Side-chain replacements in a minibinder against a DUF4304 domain-containing protein

The surface that the binder covers on its target, a DUF4304 domain-containing protein, is made mostly of loops, together with short stretches of strand and the edge of a helix. All structures and binding effects described here are computed, not measured at the bench.

Target sequence: MADGSAPTAQQAFTALMRARIAPGLRALGFKGSGRTYELPHLETWALIGFQKAAHSTAEHIEFTVNVTVADKRGWAQARRREPHLPARPSPNTVYGAAAWHSRIGRLLPANRDTWWTISATTDPEPVARGVISAVTEYALPAIRERRRA

Starting minibinder, 94 residues: MRRVRVLMATYDDDRGRVTVRFRFRDRILVVRLTFLPGNRVHVEIFDERGNLLASRTVNLDDPDAAGFADLLQFDPEILEPMLRRLLRFFGIDD

A model of the two together, with the target as the first chain:
């Protein structure tokens, strides 16, 4: 049966996340689903989030990774001063001094905003490898460093 | 003073919406951008209590609005100058 359509970029992105990126993150110790993942720790919130570019289309999705670390006691204090803050931070939100936040590209040696691209025809495997490699090699060490500070 | 300090910035990619809470002088303001088809963005500015102070749909091809998408960069060094430009665009700070 010829249905006249290939998978959309959105379908490819959803499949990439479900089949490759989420399992890779869980193998690294993250918990979560969809676009938000936590690395559990007694004293810190440590989270990564996936953010699609606003100009993404049915044919073309760009996305990046956000990393957030906050001391749990410091976060509770910030919430007392700012009652609008949620019970735990979101990795796709910048909270000023209340939580450390970085785009993953700022953690890489090139130190520039880094976005991955996926379309209906993109081979998902190099994209997934690039994302998991960036998390493993740069996001996790940055999280560990912020936990010690 | 004209200093802008970002307090919170978040992106809801399901709605295509950026919300930024920031201090401007002695006030707290909230700006909300909703990205629309055709390279357009609907901009809303609220005070701390949620009262709408200004709103306008603009085309990002307009040179005066072209940089508003930079609010998606989530870097205070980019966000704070762009928020100042946005406030001037809406006549909130001469």
């Amino acid at each position: 049966m010829a249905d006249g359509s290939a998978p959309t970029a959105q379908q490819a992105f959803t499949a990439l996340m479900r089949a490759r990126i989420a399992p890779g993150l869980r193998a690294l110790g993250f918990k979560g689903s969809g676009r938000t993942y936590e690395l559990p720790h007694l004293e810190t919130w440590a989270l990564i989030g996936f953010q699609k570019a606003a100009h993404s289309t049915a044919e073309h999705i760009e996305f990046t990774v956000n990393v957030t670390v906050a001391d749990k006691r410091g976060w509770a204090q910030a919430r007392r001063r700012e009652p609008h803050l949620p019970a735990r931070p979101s990795p796709n939100t910048v909270y000023g001094a209340a939580a450390w936040h970085s785009r993953i590209g700022r953690l890489l040696p090139a130190n520039r905003d880094t976005w991955w691209t996926i379309s209906a025809t993109t081979d998902p495997e190099p994209v997934a490898r690039g994302v998991i490699s960036a998390v493993t090699e740069y996001a996790l060490p940055a999280i560990r460093e912020r936990r010690r500070a | 003073m004209r200093r802008v300090r970002v307090l919170m910035a978040t992106y809801d990619d399901d709605r295509g919406r950026v919300t930024v809470r920031f201090r401007f002088r002695d006030r707290i303001l909230v700006v909300r951008l909703t990205f629309l088809p055709g390279n357009r963005v609907h901009v809303e500015i609220f005070d701390e209590r949620g009262n709408l102070l200004a709103s306008r749909t603009v085309n990002l091809d307009d040179p005066d609005a072209a940089g508003f998408a930079d609010l998606l960069q989530f870097d205070p060094e980019i966000l704070e100058p762009m928020l100042r430009r946005l406030l001037r665009f809406f006549g909130i700070d001469d």

Each trial applies one or two replacements to the running best. At first this is the starting design, which has no reliable predicted placement on the target.

1. In terms of binding the target, Leu71→Ile presumably leaves the binder on par with the running best. The replacement moves a hydrophobic branch closer to the backbone in the first helix. Neither version docks convincingly, so there are no contacts to compare, and Leu71 stays.

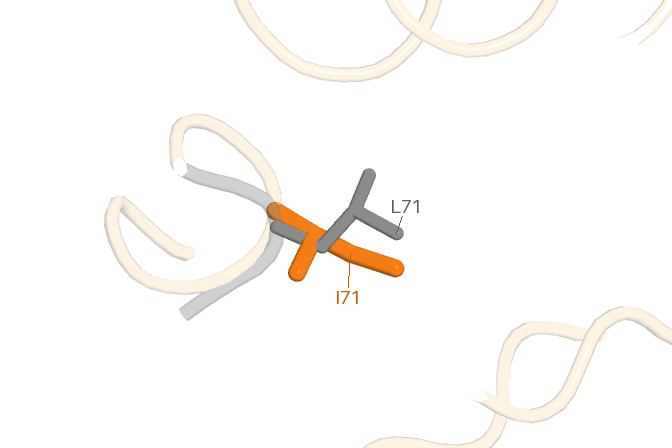
Leu71→Ile, with the old side chain gray and the new one orange; target residues, blue in close-ups, are too distant to be drawn here. Dashes in these pictures mark polar contacts in a single prediction; the text goes by what most predictions agree on, which may be fewer bonds.

2. By the model's reckoning, the Arg21→Glu variant is a weaker binder than the running best. A positive charge on the second strand becomes negative, but with both placements uncertain, no particular contact accounts for the loss. Arg21 stays.

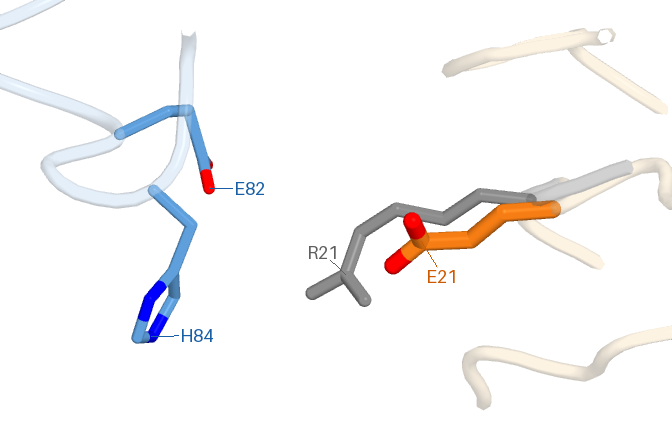
Arg21→Glu, with target residues Glu82 and His84.

3. With Asp13→Phe + Arg21→Pro applied, binding to the target is presumably reduced. A loop acid becomes aromatic, and the second strand receives a proline, which lacks the backbone NH used in strand pairing. Either could hurt, and docking remains unresolved. Both are dropped.

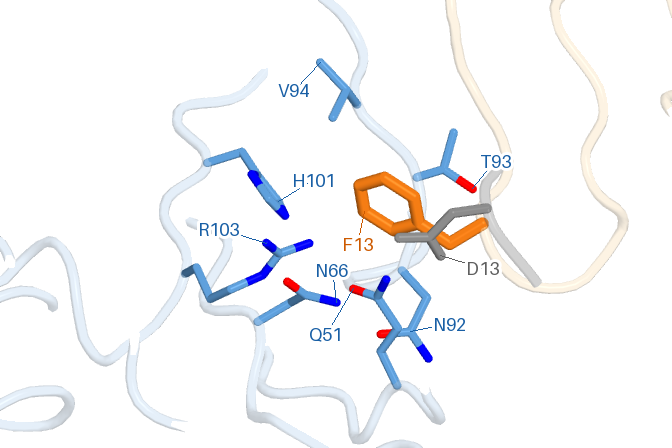
Asp13→Phe, with the old binder laid onto the new pose and target residues including Gln51, Val94, His101 and Arg103.

4. Predicted binding to the target after Met8→Lys + Ala9→Val: reduced, tentatively. The first strand gains a charge and a branched side chain at adjacent positions. Without a trustworthy complex the cause stays open, and neither replacement is kept.

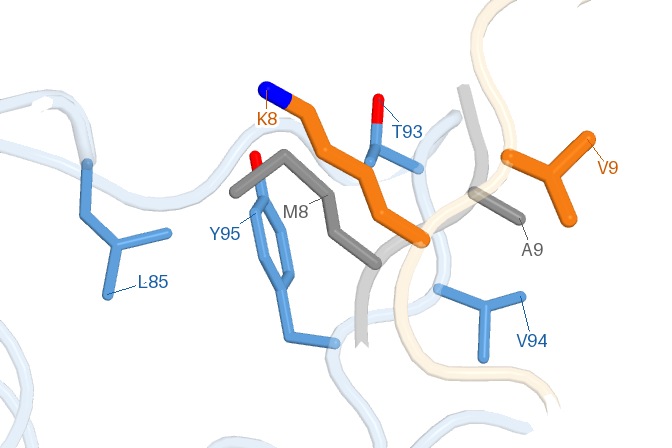
Met8→Lys + Ala9→Val, with target residues Leu85, Thr93, Val94 and Tyr95.

5. In terms of binding the target, Thr10→Ser is predicted to make the binder inferior to the running best. Serine favors strands less than threonine does, so the first strand may lose some stability, though there is no settled interface to inspect. Thr10 stays.

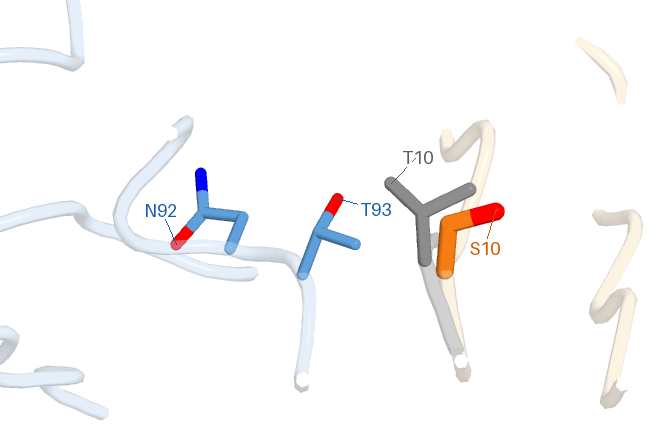
Thr10→Ser, with target residues Asn92 and Thr93.

6. By the model's reckoning, the Ala9→Val + Gln73→Arg variant is as good a binder as the running best. Extra bulk on the first strand and a positive charge on the first helix still leave the binder without a definite seat. The starting design stands.

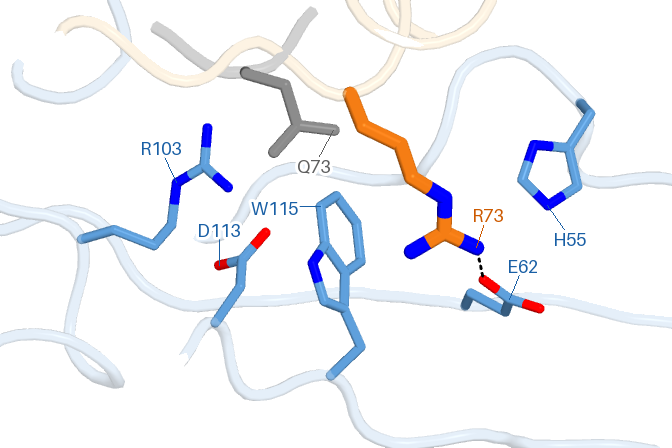
Gln73→Arg, with target residues His55, Glu62, Arg103, Asp113 and Trp115.

7. With Phe74→Leu + Pro76→Ser applied, modelled binding to the target is enhanced, and the binder now takes a well-defined position. Both residues lie in the loop after the first helix and rest against target Val94, while the backbone of Leu74 hydrogen-bonds to target Arg103. A smaller hydrophobic group and release from proline's rigid ring may let the loop fit the surface, although their shares cannot be separated. Both are carried forward.

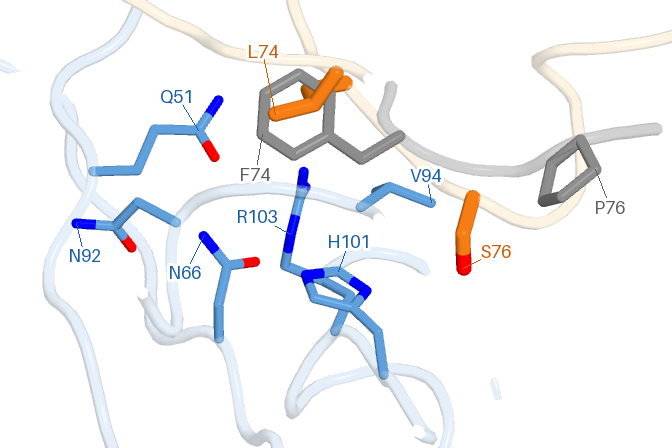
Phe74→Leu + Pro76→Ser, with target residues including Val94, His101 and Arg103.

8. Predicted binding to the target after Asp13→Glu + Phe35→Met: improved, tentatively. In its loop, Glu13 keeps the aspartate's salt bridge to target Arg35 and its packing against target Lys52, but loses the hydrogen bond to that lysine's backbone. On the third strand, Met35 only grazes target Ala54, whereas phenylalanine lies against both Ala54 and His55. These thinner contacts do not explain the gain. The pair joins the running best.

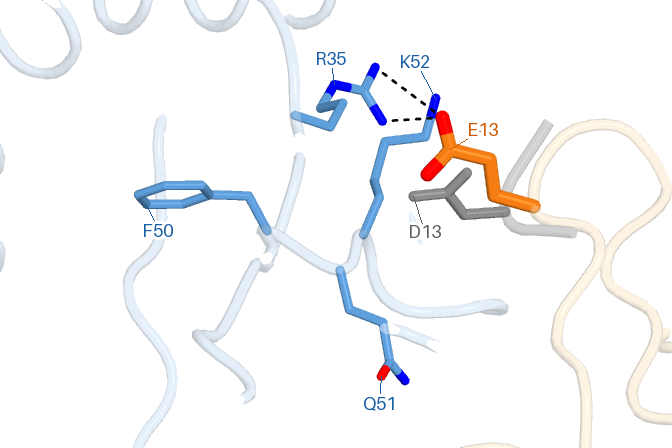
Asp13→Glu, with target residues Arg35, Phe50, Gln51 and Lys52.

9. In terms of binding the target, Met8→Ile + Gln73→Asn is expected to leave the binder on par with the running best. Ile8 lies against target Thr93 and Tyr95, as methionine does. Asn73 preserves the hydrogen bonds from its backbone to target Gln51 and Arg103, and still meets target Trp115. Similar chemistry appears to do the same job at both sites, and neither replacement is adopted.

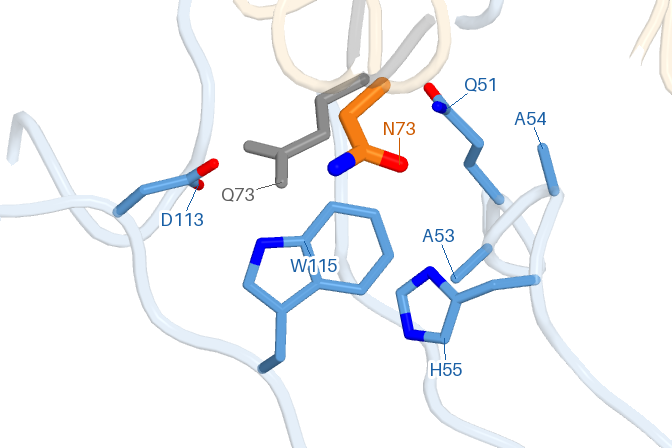
Gln73→Asn, with target residues including Gln51, Ala53, Ala54 and Trp115.

10. By the model's reckoning, the Glu13→Asp + Met35→Arg variant is a weaker binder than the running best. The shorter acid still pairs with target Arg35 and touches target Lys52. The binder's new arginine sits more closely against target Ala54 than methionine does, but binder Ser76 loses its packing with target His101. Placing a charge against a small nonpolar residue may be costly, though this trial does not isolate that effect. Both are discarded.

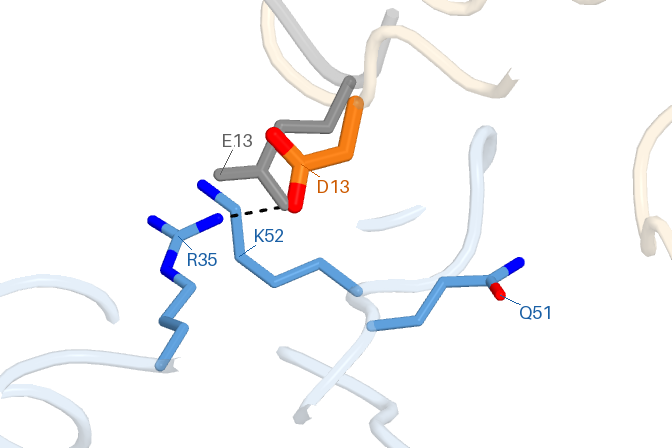
Glu13→Asp, with target residues Arg35, Gln51 and Lys52.

11. With Leu7→Tyr + Gln73→Tyr applied, binding to the target is predicted to be sharply reduced. Position 7, on the first strand, only skims target Val94, Tyr95 and Gly96 in either form. Tyr73 keeps contact with target Trp115 and Arg103 and adds His55, but the backbone hydrogen bond to target Gln51 passes to binder Leu72. Binder Ser76 also loses its hold on target Val94 and His101. This suggests that the large ring displaces the helix end and its loop, although Tyr7 may contribute. Neither is kept.

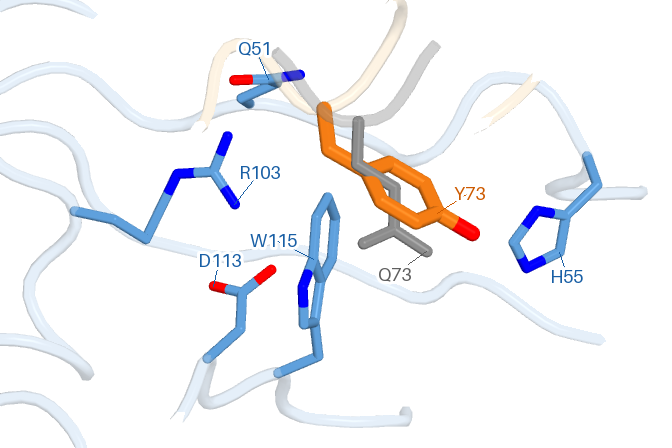
Gln73→Tyr, with target residues Gln51, His55, Arg103, Asp113 and Trp115.

12. Computed binding to the target after Leu71→Ile: improved, tentatively. This helix position has no persistent contact with the target before or after, but binder Met35 now settles against target Ala54. The benefit is probably indirect, through the binder's own packing. The same replacement is neutral in trial 1, so it may matter only once an interface has formed. Ile71 is carried forward.

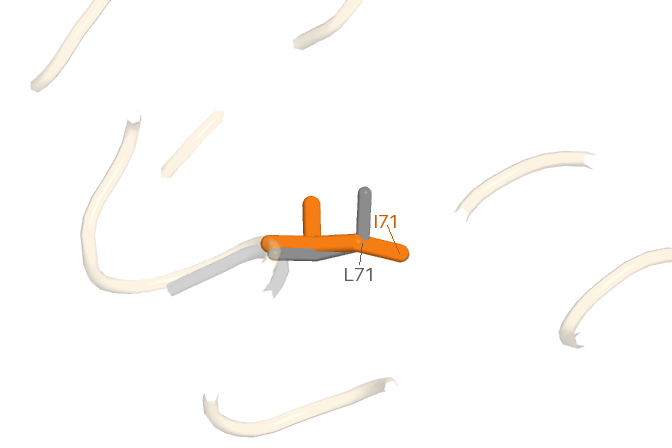
Leu71→Ile, with no target residue near enough to be drawn.

13. In terms of predicted binding, Arg5→Glu + Ile78→Val leaves the binder level with the running best. Position 5, on the first strand, makes no lasting target contact with either charge, and loop position 78 just brushes target Arg106 with either side chain. Binder Glu77 gains a salt bridge to that arginine, with no evident net benefit. The running best is unchanged.

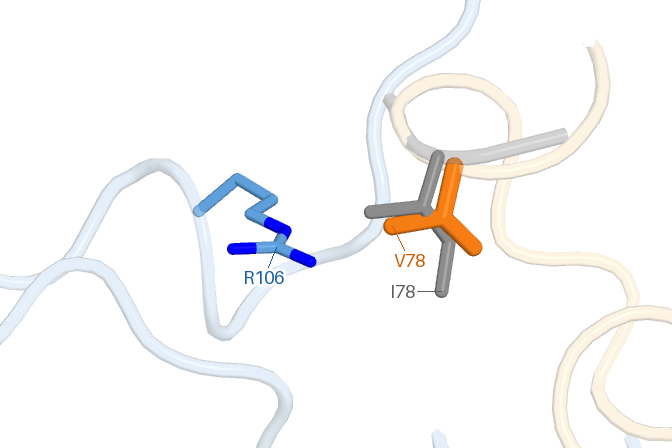
Ile78→Val, with target residue Arg106.

14. By the model's reckoning, the Val18→Ser + Met35→Phe variant is a stronger binder than the running best. Position 18, on the second strand, stays out of steady contact, while the restored Phe35 covers target His55 as well as Ala54. Binder Gln73 gains packing against target Ala53 and a hydrogen bond to the backbone of Ala54. Binder Glu13 trades a salt bridge with target Lys52 for a bond to its backbone, and binder Asp75 stops resting against target Arg103. The ring plausibly seats this target loop better, but its removal accompanies a gain in trial 8, and Ser18 may share the credit. Both are kept.

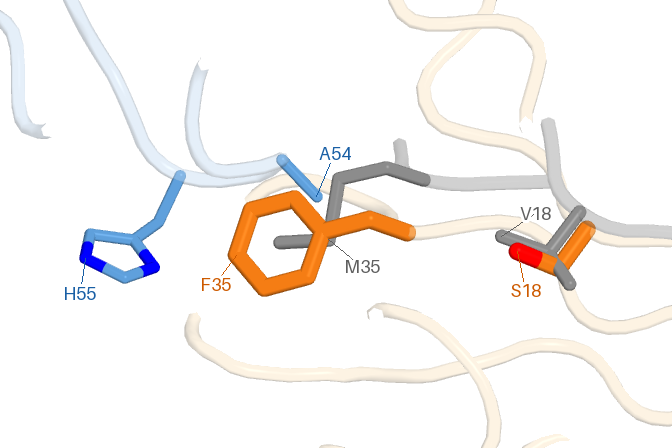
Val18→Ser + Met35→Phe, with target residues Ala54 and His55.

15. With Gly16→Ala applied, modelled binding to the target is greatly reduced. Gly16, on the second strand, makes only glancing contact with target Ala54, yet one added methyl group leaves the binder with no dependable placement. There may be no room for a side chain, or the backbone may need a shape that only glycine adopts easily. Gly16 stays.

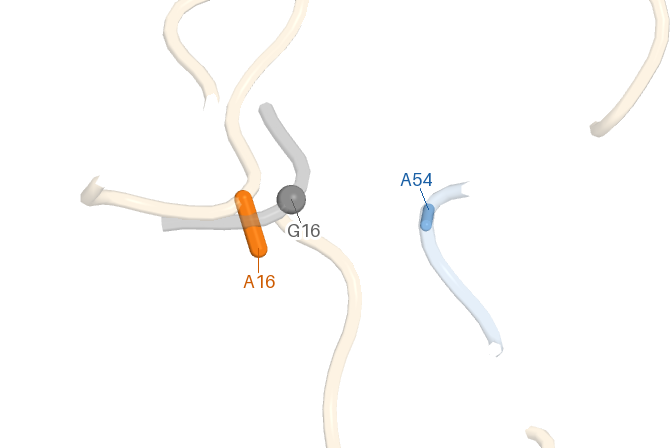
Gly16→Ala, with target residue Ala54.

16. Predicted binding to the target after Gln73→Asn + Glu77→Trp: reduced, tentatively. Asn73 reproduces the glutamine's contacts, and Trp77 lies against target Arg106 as the loop's glutamate does. Binder Leu72 gains contact with target Ala54, while binder Glu13 exchanges its bond to the backbone of target Lys52 for a salt bridge. Since Asn73 is tolerated in trial 9, losing the acid beside Arg106 is the likelier cause, though it is not tested alone. Both are dropped.

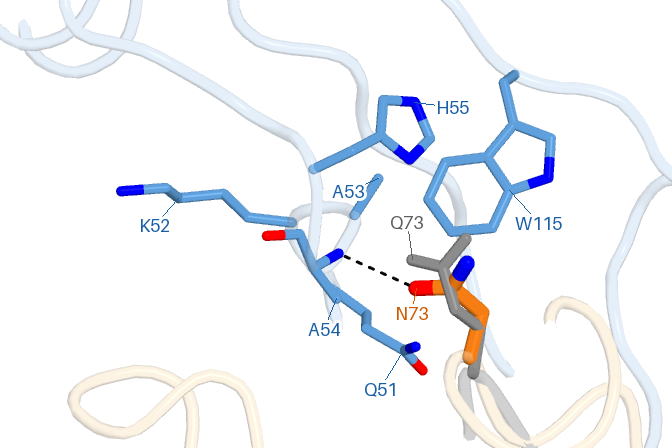
Gln73→Asn, with target residues Gln51 through His55 and Trp115.

17. In terms of binding the target, Ala9→Val + Tyr11→Phe is predicted to make the binder far inferior to the running best. Before the change, Ala9 nestles against target Val94 and pairs with it backbone to backbone. Tyr11, also on the first strand, lies against target Gln51 and Ala54 and hydrogen-bonds to the backbones of Lys52 and Ala54. Afterwards, no credible complex remains. Phenylalanine lacks the hydroxyl for those bonds and valine may crowd the strand pairing, so either or both could be responsible. Neither is kept.

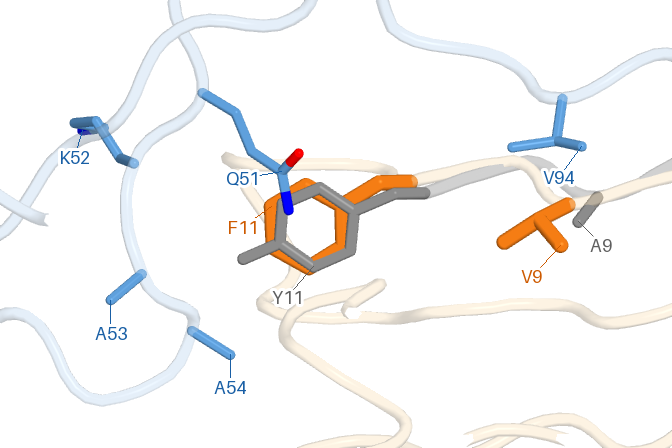
Ala9→Val + Tyr11→Phe, with target residues Gln51 through Ala54 and Val94.

18. By the model's reckoning, the Ser76→Lys variant is a weaker binder than the running best. Lysine still touches target Val94 and His101, but gives up serine's hydrogen bonds to the side chain and backbone of His101. Binder Glu13 also loses its bond to the backbone of target Lys52. A short hydroxyl side chain seems to suit this spot better than a long, charged one. Ser76 stays.

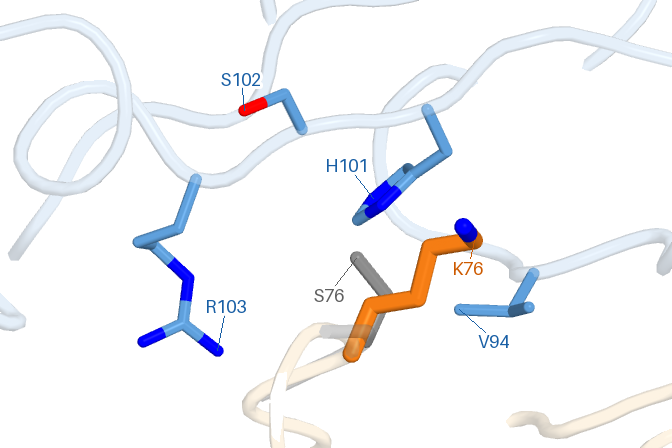
Ser76→Lys, with target residues Val94, His101, Ser102 and Arg103.

The overall best is the design from trial 14, which differs from the start by Asp13→Glu + Val18→Ser + Leu71→Ile + Phe74→Leu + Pro76→Ser. It is predicted to bind far better than the starting design, with a well-defined interface.

Final sequence: MRRVRVLMATYDEDRGRSTVRFRFRDRILVVRLTFLPGNRVHVEIFDERGNLLASRTVNLDDPDAAGFADILQLDSEILEPMLRRLLRFFGIDD

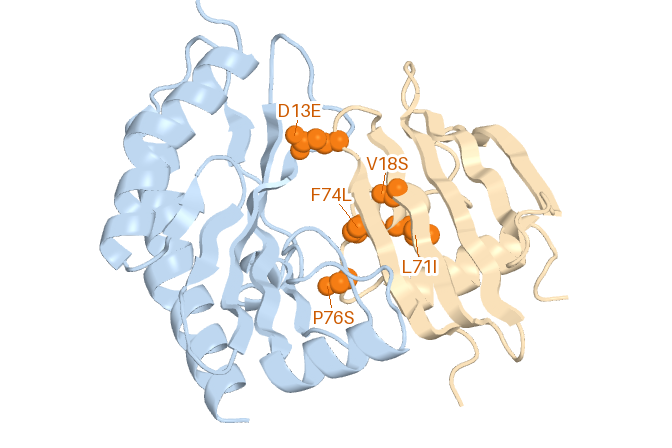
The whole final complex, with the target pale blue, the binder pale orange and the side chains that differ from the start as orange spheres.

The predictions favor a binder that holds both the target's Val94 loop and its Gln51 to His55 stretch. Binder Ala9, Leu74, Ser76 and Leu79 gather around target Val94, and a hydrophobic residue at binder position 8 covers target Thr93 and Tyr95. Along the other stretch, the favored binder residues are Tyr11, whose hydroxyl can reach the target backbone, an acid at 13 that also pairs with target Arg35, and a nonpolar residue at 35, phenylalanine in the best design.

At the end of the binder's first helix and in the following loop, the predictions favor an amide side chain at 73 against target Trp115, leucine at 74, and serine at 76 for hydrogen bonding to target His101. Binder acids at 75 and 77 face target Arg106, although Asp75 also sits near the like charge of target Asp113. Away from the interface, isoleucine is preferred at 71.

The clearest replacement to avoid is alanine at Gly16, followed by lysine at 76. Serine at 10 and glutamate at 21 are also disfavored, though tested only in the starting design. Ala9→Val + Tyr11→Phe and Leu7→Tyr + Gln73→Tyr carry large predicted losses as pairs, and arginine at 35 and tryptophan at 77 each appear in a losing pair. Overall, the modelled interface appears to reward a close fit that preserves backbone hydrogen bonds, with little room for extra bulk beside them.